# Side-chain swaps in a minibinder against a SUKH-4 immunity protein

The starting design was a 78-residue minibinder that laid a β-sheet across a helical surface of its target, a SUKH-4 immunity protein from Streptomyces.

Target sequence: MAVENGESELIVPDGFFAYRALDAAERVSTETGRSLIRFGVIGRATSVFWDEGSGVVLSGLDSDQVTVVNASIGQFRDCVTRLADLMPFYSEDSDHEEWEAAARRVQEVICEVDAEAYREGAFWYEFRWDVSMGDAAGVVDE

Starting binder sequence: SLPYTEKIRREVDLGDGATLQIRARRDLETNELEVVVVLFDSDGQSYFPDYYLDEDGRVVVEYELDGEEHTLTVDINN

The predicted pose of the binder on its target:
């Protein structure tokens, strides 16, 4: 179901790594009766949702298995925008020290924008650790 | 965010404010393992010690702390 009134609030620019905004936001009901608005995708299959009732941004492979991203859509937009400004984080030729340095910059941005978003098991925590493994250069098998 | 990877994380308290972290991922399609070992000293300074995998697939880390050499074996298999 398309969302009439939330689309302008849900506009988050592309440009951060693998994030893509959907052409039209979609309302989704969970098995527990939670109503989420799906407005973006990260990478191949990870959806980004907004819980209109709480204002929280969530991510997951489907609406029933989600983790917290940010406390608000504005904070999500700020994280994505500021992290896009840090890109490229490094190159295929970068070493572990450059990976860790980039990951620290990512963590600083996230914590400045939404300190509670950086916690074990949550989206931005996992992203920061992926950066520290060299994943933000786009080379998976190398 | 990377498809088809298993993420493995271990942290070992080395005492006196120092810690050693093992960050690994396994590519589930190729079964290749990538490992990053980071040592944080008591001041939070990061170092990247040498490591190798032993015959059981455990990570053996050779590091120097306070001028002394150490070896630590960390099991990353579930």
């Amino acid at each position: 179901m398309a969302v009439e009134n939330g689309e302008s609030e849900l506009i988050v620019p592309d440009g951060f790594f693998a994030y893509r905004a959907l052409d039209a936001a979609e309302r989704v009901s969970t098995e527990t009766g939670r109503s989420l608005i799906r407005f973006g995708v990260i990478g191949r299959a990870t959806s980004v949702f907004w819980d209109e009732g709480s204002g929280v941004v969530l991510s997951g492979l489907d609406s029933d298995q989600v983790t917290v991203v940010n406390a608000s859509i504005g904070q999500f937009r700020d994280c994505v925008t500021r992290l896009a400004d840090l890109m490229p984080f490094y190159s295929e030729d970068s070493d572990h020290e450059e990976w860790e340095a980039a990951a620290r910059r990512v963590q600083e941005v996230i914590c400045e924008v939404d300190a509670e978003a950086y916690r074990e098991g949550a989206f931005w925590y996992e992203f920061r650790w992926d950066v520290s493994m060299g994943d933000a250069a786009g080379v998976v098998d190398e | 965010s990377l498809p088809y990877t298993e993420k493995i994380r271990r942290e070992v308290d080395l005492g006196d404010g120092a810690t050693l972290q093992i960050r690994a991922r396994r590519d589930l399609e190729t079964n290749e393992l990538e490992v990053v070992v980071v040592l944080f000293d008591s001041d939070g300074q990061s170092y990247f010690p040498d490591y190798y995998l032993d015959e059981d697939g455990r990570v053996v880390v050779e590091y120097e702390l306070d001028g002394e050499e150490h070896t630590l074996t960390v099991d990353i298999n579930n």

The site combined acidic side chains with a hydrophobic patch around target W129 and M133. On the binder's first strand, K7 formed salt bridges with target E126 and D130, and R9 with E126. On the second, R23 paired with target E100, and R25 with D135. Binder V36 rested against target H96, W99 and M133, while the loop residue F48 covered target H96, E97 and E100.

All structures were predicted, and the effect of each swap was judged from the modelled interface, not measured. Each variant was built on the best design so far, called the template, and compared with it.

## 1. T19K

Computed binding went up with T19K. Neither threonine nor lysine at this second-strand position kept a steady contact with the target, but the pose shifted. Binder K7 gained contact with target M133 and a salt bridge to D135, and binder R9 also reached M133. Meanwhile, binder R23 lost its hydrogen bond to target S132, and V36 parted from target W99 and M133.

Added positive charge may have suited the acidic target at long range, although no direct contact of the lysine explained the gain. This variant became the template.

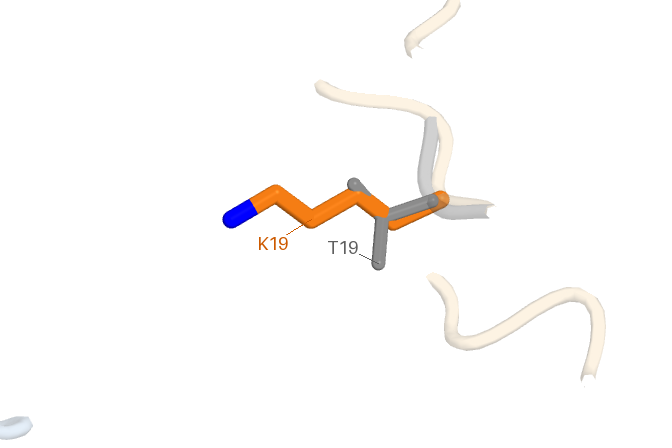
T19K, with the old binder laid onto the new pose, the old side chain gray and the new one orange; target residues, blue in the close-ups, are too distant to appear here. The close-ups each come from a single predicted structure, whose polar contacts are dashed; some don't hold up in repeat predictions, and the text doesn't count them.

## 2. R9N/V36E/F48D

The variant R9N/V36E/F48D scored far below the template. Binder R9 had paired with target E126 and leaned on W129 and M133, V36 had touched target H96, and F48 had covered target H96, E97 and E100. The altered binder could not be placed with confidence. Removing a positive charge and adding two carboxylates probably caused repulsion from the acidic surface, but no single swap could be blamed.

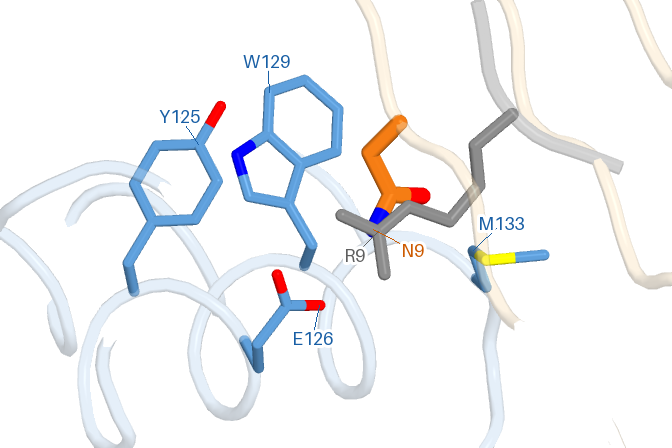
R9N beside target Y125, E126, W129 and M133.

## 3. R23H

Predicted affinity was far lower with R23H. The second-strand arginine had bridged to target E100 and lain against W129 and M133, despite the like charge of target R128 nearby. Histidine gave no reliable pose. Being shorter and mostly neutral, it presumably could not replace the salt bridge.

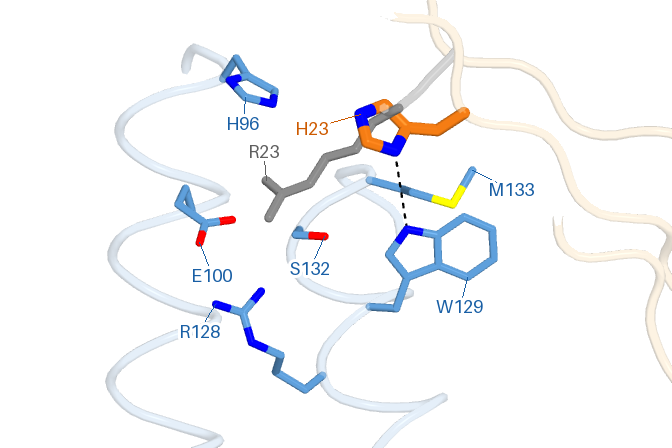
R23H among target H96, E100, R128, W129, S132 and M133.

## 4. F40Y/S46P/Y47K

With F40Y/S46P/Y47K, the modelled interaction got stronger. On the third strand, Y40 kept the phenylalanine's contact with target E100, added a hydrogen bond to it and touched target R104. On the fourth, P46 rested against R104, where serine had made a hydrogen bond. Position 47 had no lasting contact before or after. As the pose shifted, binder K7 traded target M133 and D135 for E126 and W129, R9 left target M133, and R23 settled against target S132.

A hydroxyl offered to a carboxylate was a plausible source of the gain, but its effect was not isolated. All three swaps were carried forward.

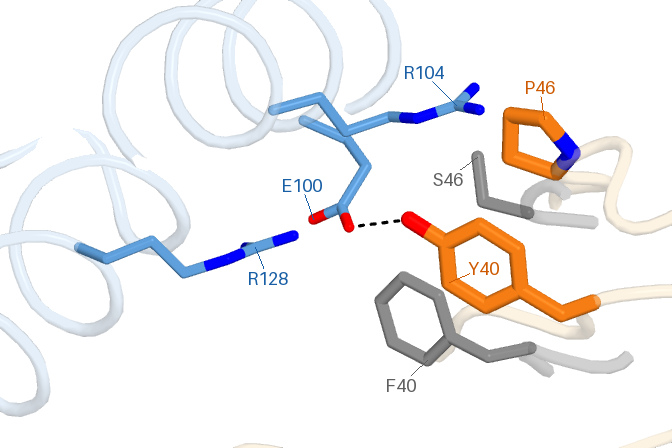
F40Y and S46P with target E100, R104 and R128.

## 5. L2M/R23P/F48L

Computed binding went down sharply with L2M/R23P/F48L. Binder P23 touched target W129 and M133 but lacked the arginine's bonds to E100 and S132. L48 retained target H96 and E97 but lost E100, and M2 gave up a marginal contact with target D135. Binder K7 also lost target E126 and W129.

New contacts from binder E11 and Q21 to W129, and a hydrogen bond from Q21 to E100, did not compensate. The lost salt bridges probably contributed, and proline may have distorted the strand.

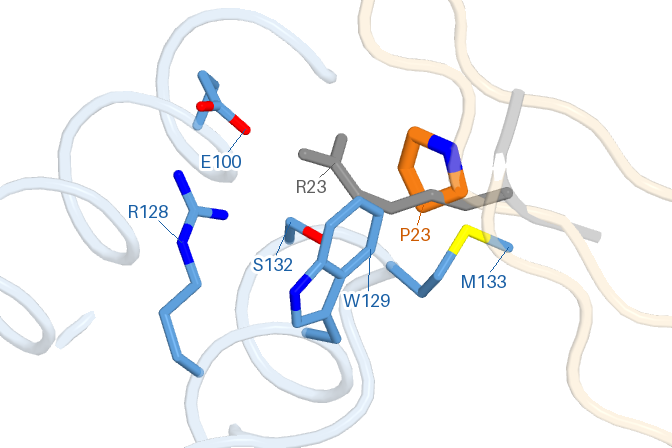
R23P near target E100, R128, W129, S132 and M133.

## 6. R23Y/Y40M/P46M

R23Y/Y40M/P46M was expected to be a much weaker binder. In the template, R23 and Y40 both made polar bonds to target E100, and P46 met target R104. The variant had no dependable placement, perhaps because E100 was deprived of both partners at once, though the three effects could not be separated.

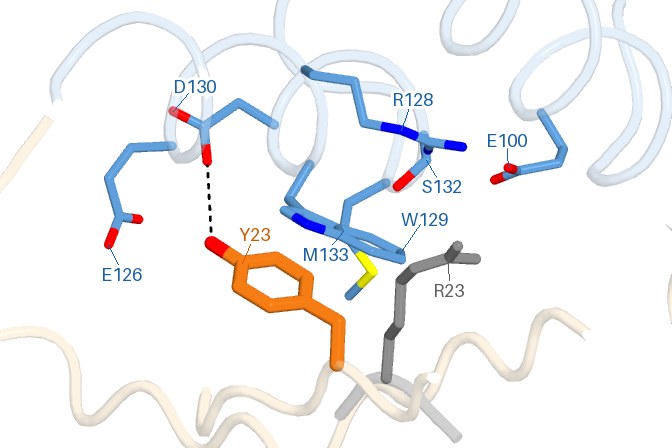
R23Y with target E100, R128, W129, S132, M133 and their neighbours.

## 7. R9V/A24I/V36T

The combination R9V/A24I/V36T left predicted affinity far lower. Valine removed the charge that binder R9 had offered target E126. Isoleucine enlarged a second-strand residue that had only grazed target W129 and M133, and threonine put a hydroxyl where V36 had met target H96, W99 and M133. Any of these could have mattered, and the pose was too uncertain to say which.

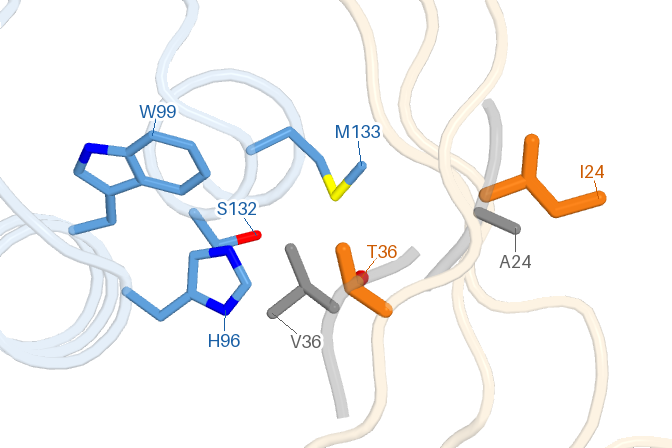
V36T and A24I, laid onto the earlier design's pose, with target H96, W99, S132 and M133.

## 8. F48Y

F48Y made the modelled interaction much weaker. The binder's phenylalanine had lain across target H96, E97 and E100, and with tyrosine no convincing complex emerged. The extra hydroxyl may have crowded a close fit or been buried without a partner.

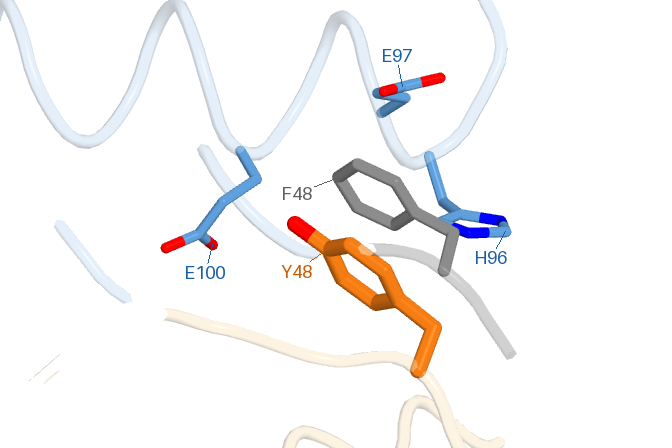
F48Y next to target H96, E97 and E100.

## 9. Y51R

On its own, Y51R scored far below the template. This fifth-strand tyrosine had only brushed target H96, yet the arginine variant could not be positioned reliably. So slight a contact did not explain so large a loss.

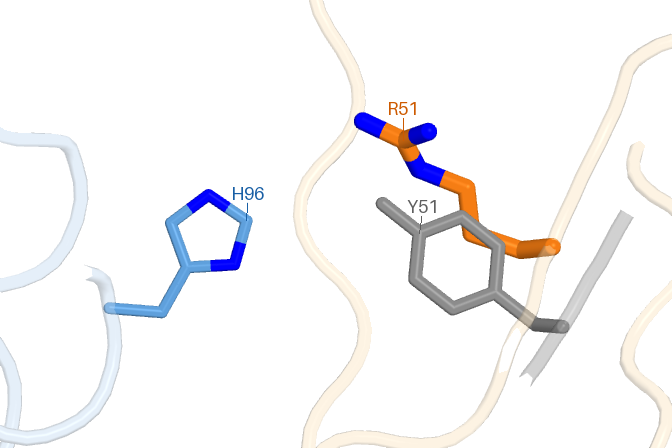
Y51R and target H96.

## 10. P46Q

After P46Q, computed binding went down steeply. Proline had rested against target R104, whereas glutamine left the pose unresolved. Since serine had also been accommodated here, the position may have needed a compact side chain more than proline specifically.

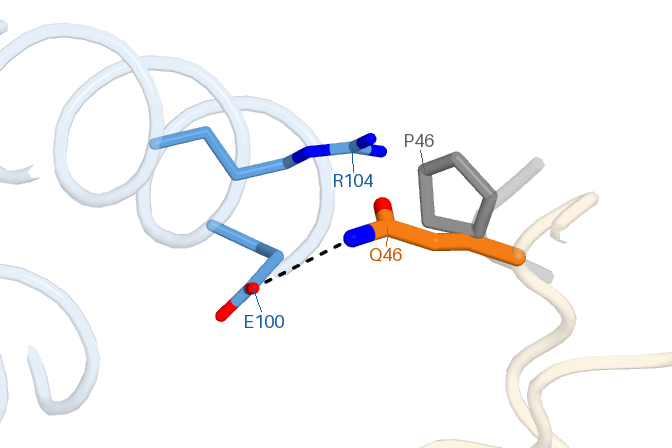
P46Q with target E100 and R104.

## 11. F48I

F48I was expected to bind far more weakly. No trustworthy arrangement replaced the ring's contacts with target H96, E97 and E100. Branched isoleucine preserved hydrophobicity and tyrosine had preserved aromaticity, so the two results suggested that phenylalanine's particular shape mattered.

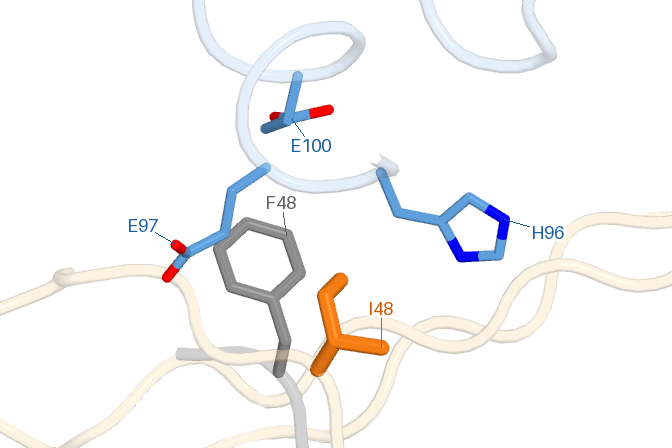
F48I alongside target H96, E97 and E100.

## 12. R9I

Predicted affinity was much lower for R9I. The arginine had provided a salt bridge to target E126 and contact with W129, and without it the binder's placement was uncertain. Hydrophobic bulk was apparently no substitute for a long, charged side chain, in keeping with the variants containing R9N and R9V.

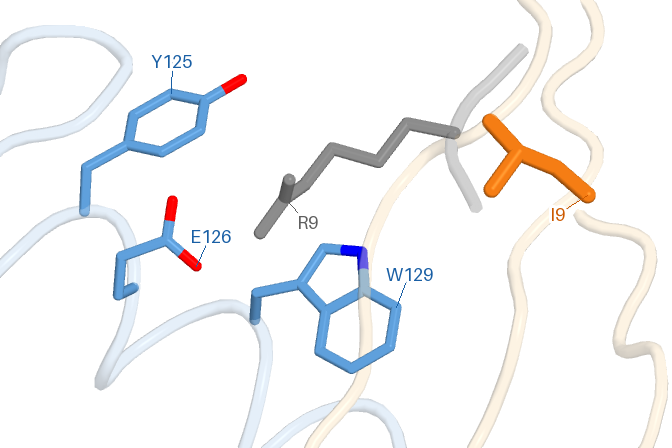
R9I, laid onto the earlier design's pose, with target Y125, E126 and W129.

## 13. R25K

R25K scored above the template. Lysine kept the salt bridge to target D135 and the contact with M133, lost the arginine's hydrogen bond to the M133 backbone, and gained contact with target W129. Its slimmer chain may have fitted the hydrophobic patch better while delivering the same charge. The swap joined the template.

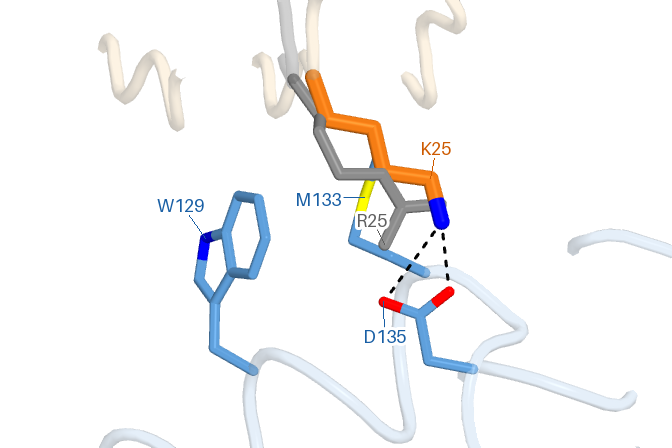
R25K beside target W129, M133 and D135.

## 14. V35W/V36P/P46E

The modelled interaction got far weaker with V35W/V36P/P46E. Binder V35 had scarcely reached target H96, V36 had sat against target H96, W99 and M133, and P46 against target R104. The variant gave no credible pose. Proline beside a bulky tryptophan might have disrupted the third strand, and glutamate might have been too long for position 46 despite a charge complementary to R104.

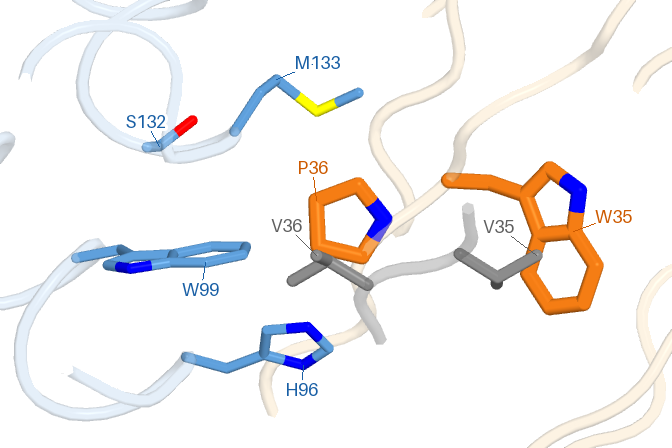
V36P and V35W with target H96, W99, S132 and M133.

## 15. K25F

K25F sent computed binding far down. The lysine had touched target W129 and M133 while pairing with D135, and phenylalanine yielded no well-defined complex. As both arginine and lysine had served here, the missing positive charge was the likely cause.

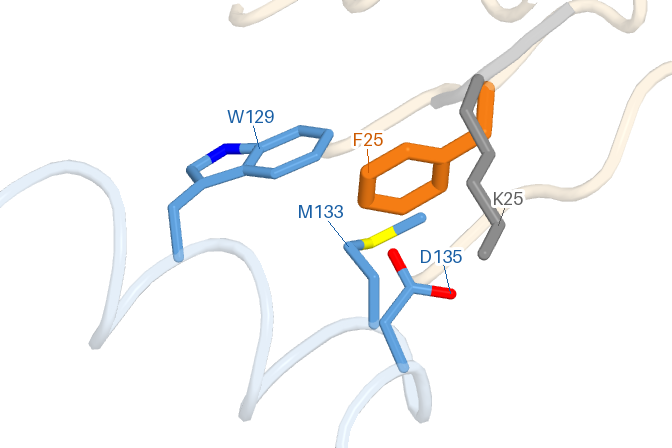
K25F, laid onto the earlier design's pose, with target W129, M133 and D135.

## 16. S1N

Predicted affinity was essentially unchanged by S1N. The binder's terminal serine had made a glancing contact with target D130, and asparagine held no steady contact, suggesting that the position contributed little. The swap was not kept.

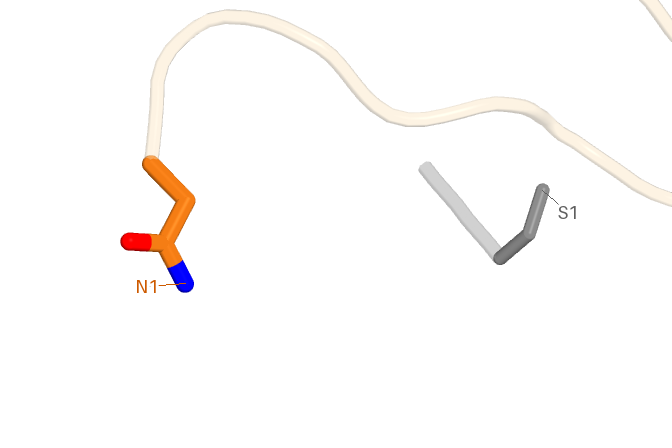
S1N, with the old binder laid onto the new pose and no target residue near enough to draw.

## The final design and what the target favors

The best design carried T19K/R25K/F40Y/S46P/Y47K. It was expected to be a much stronger binder than the starting design, and its interface was predicted with confidence.

Final binder sequence: SLPYTEKIRREVDLGDGAKLQIRAKRDLETNELEVVVVLYDSDGQPKFPDYYLDEDGRVVVEYELDGEEHTLTVDINN

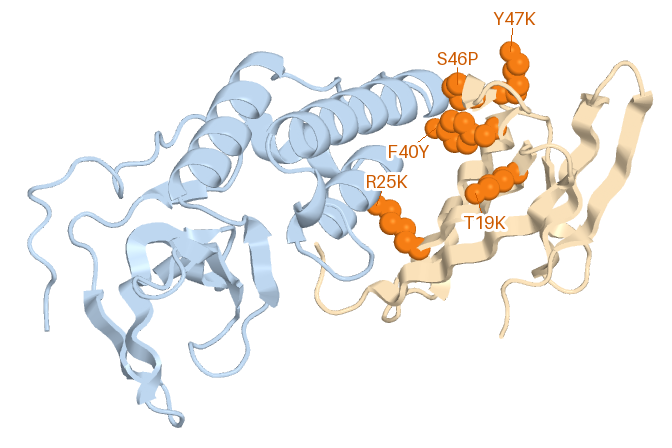
The whole final complex, with the target pale blue, the binder pale orange and side chains that differ from the start as orange spheres.

The predictions favored long, positively charged side chains at binder positions 7, 9, 23 and 25, each lying against target W129 while reaching a carboxylate. K7 paired with target E126 and D130, R9 with E126, R23 with E100, and K25 with D135. At position 25, lysine was preferred to arginine.

Beside these, the favored binder presented a small hydrophobic V36 to target H96, W99 and M133, and a compact P46 to target R104. It surrounded target E100 with V38, a hydrogen-bonding Y40 and F48, which also touched target E97. Support for V36 and Y40 came only from combined swaps, and K7 and V38 were never varied.

The predictions argued against removing the charge at binder positions 9, 23 or 25, lengthening residue 46, or replacing F48 even conservatively. Variants with proline at 23 or 36, or new acidic groups facing the site, also fared poorly, though always alongside other swaps. Positive charge was not favored everywhere on the binder: predicted affinity rose with T19K but fell steeply with Y51R.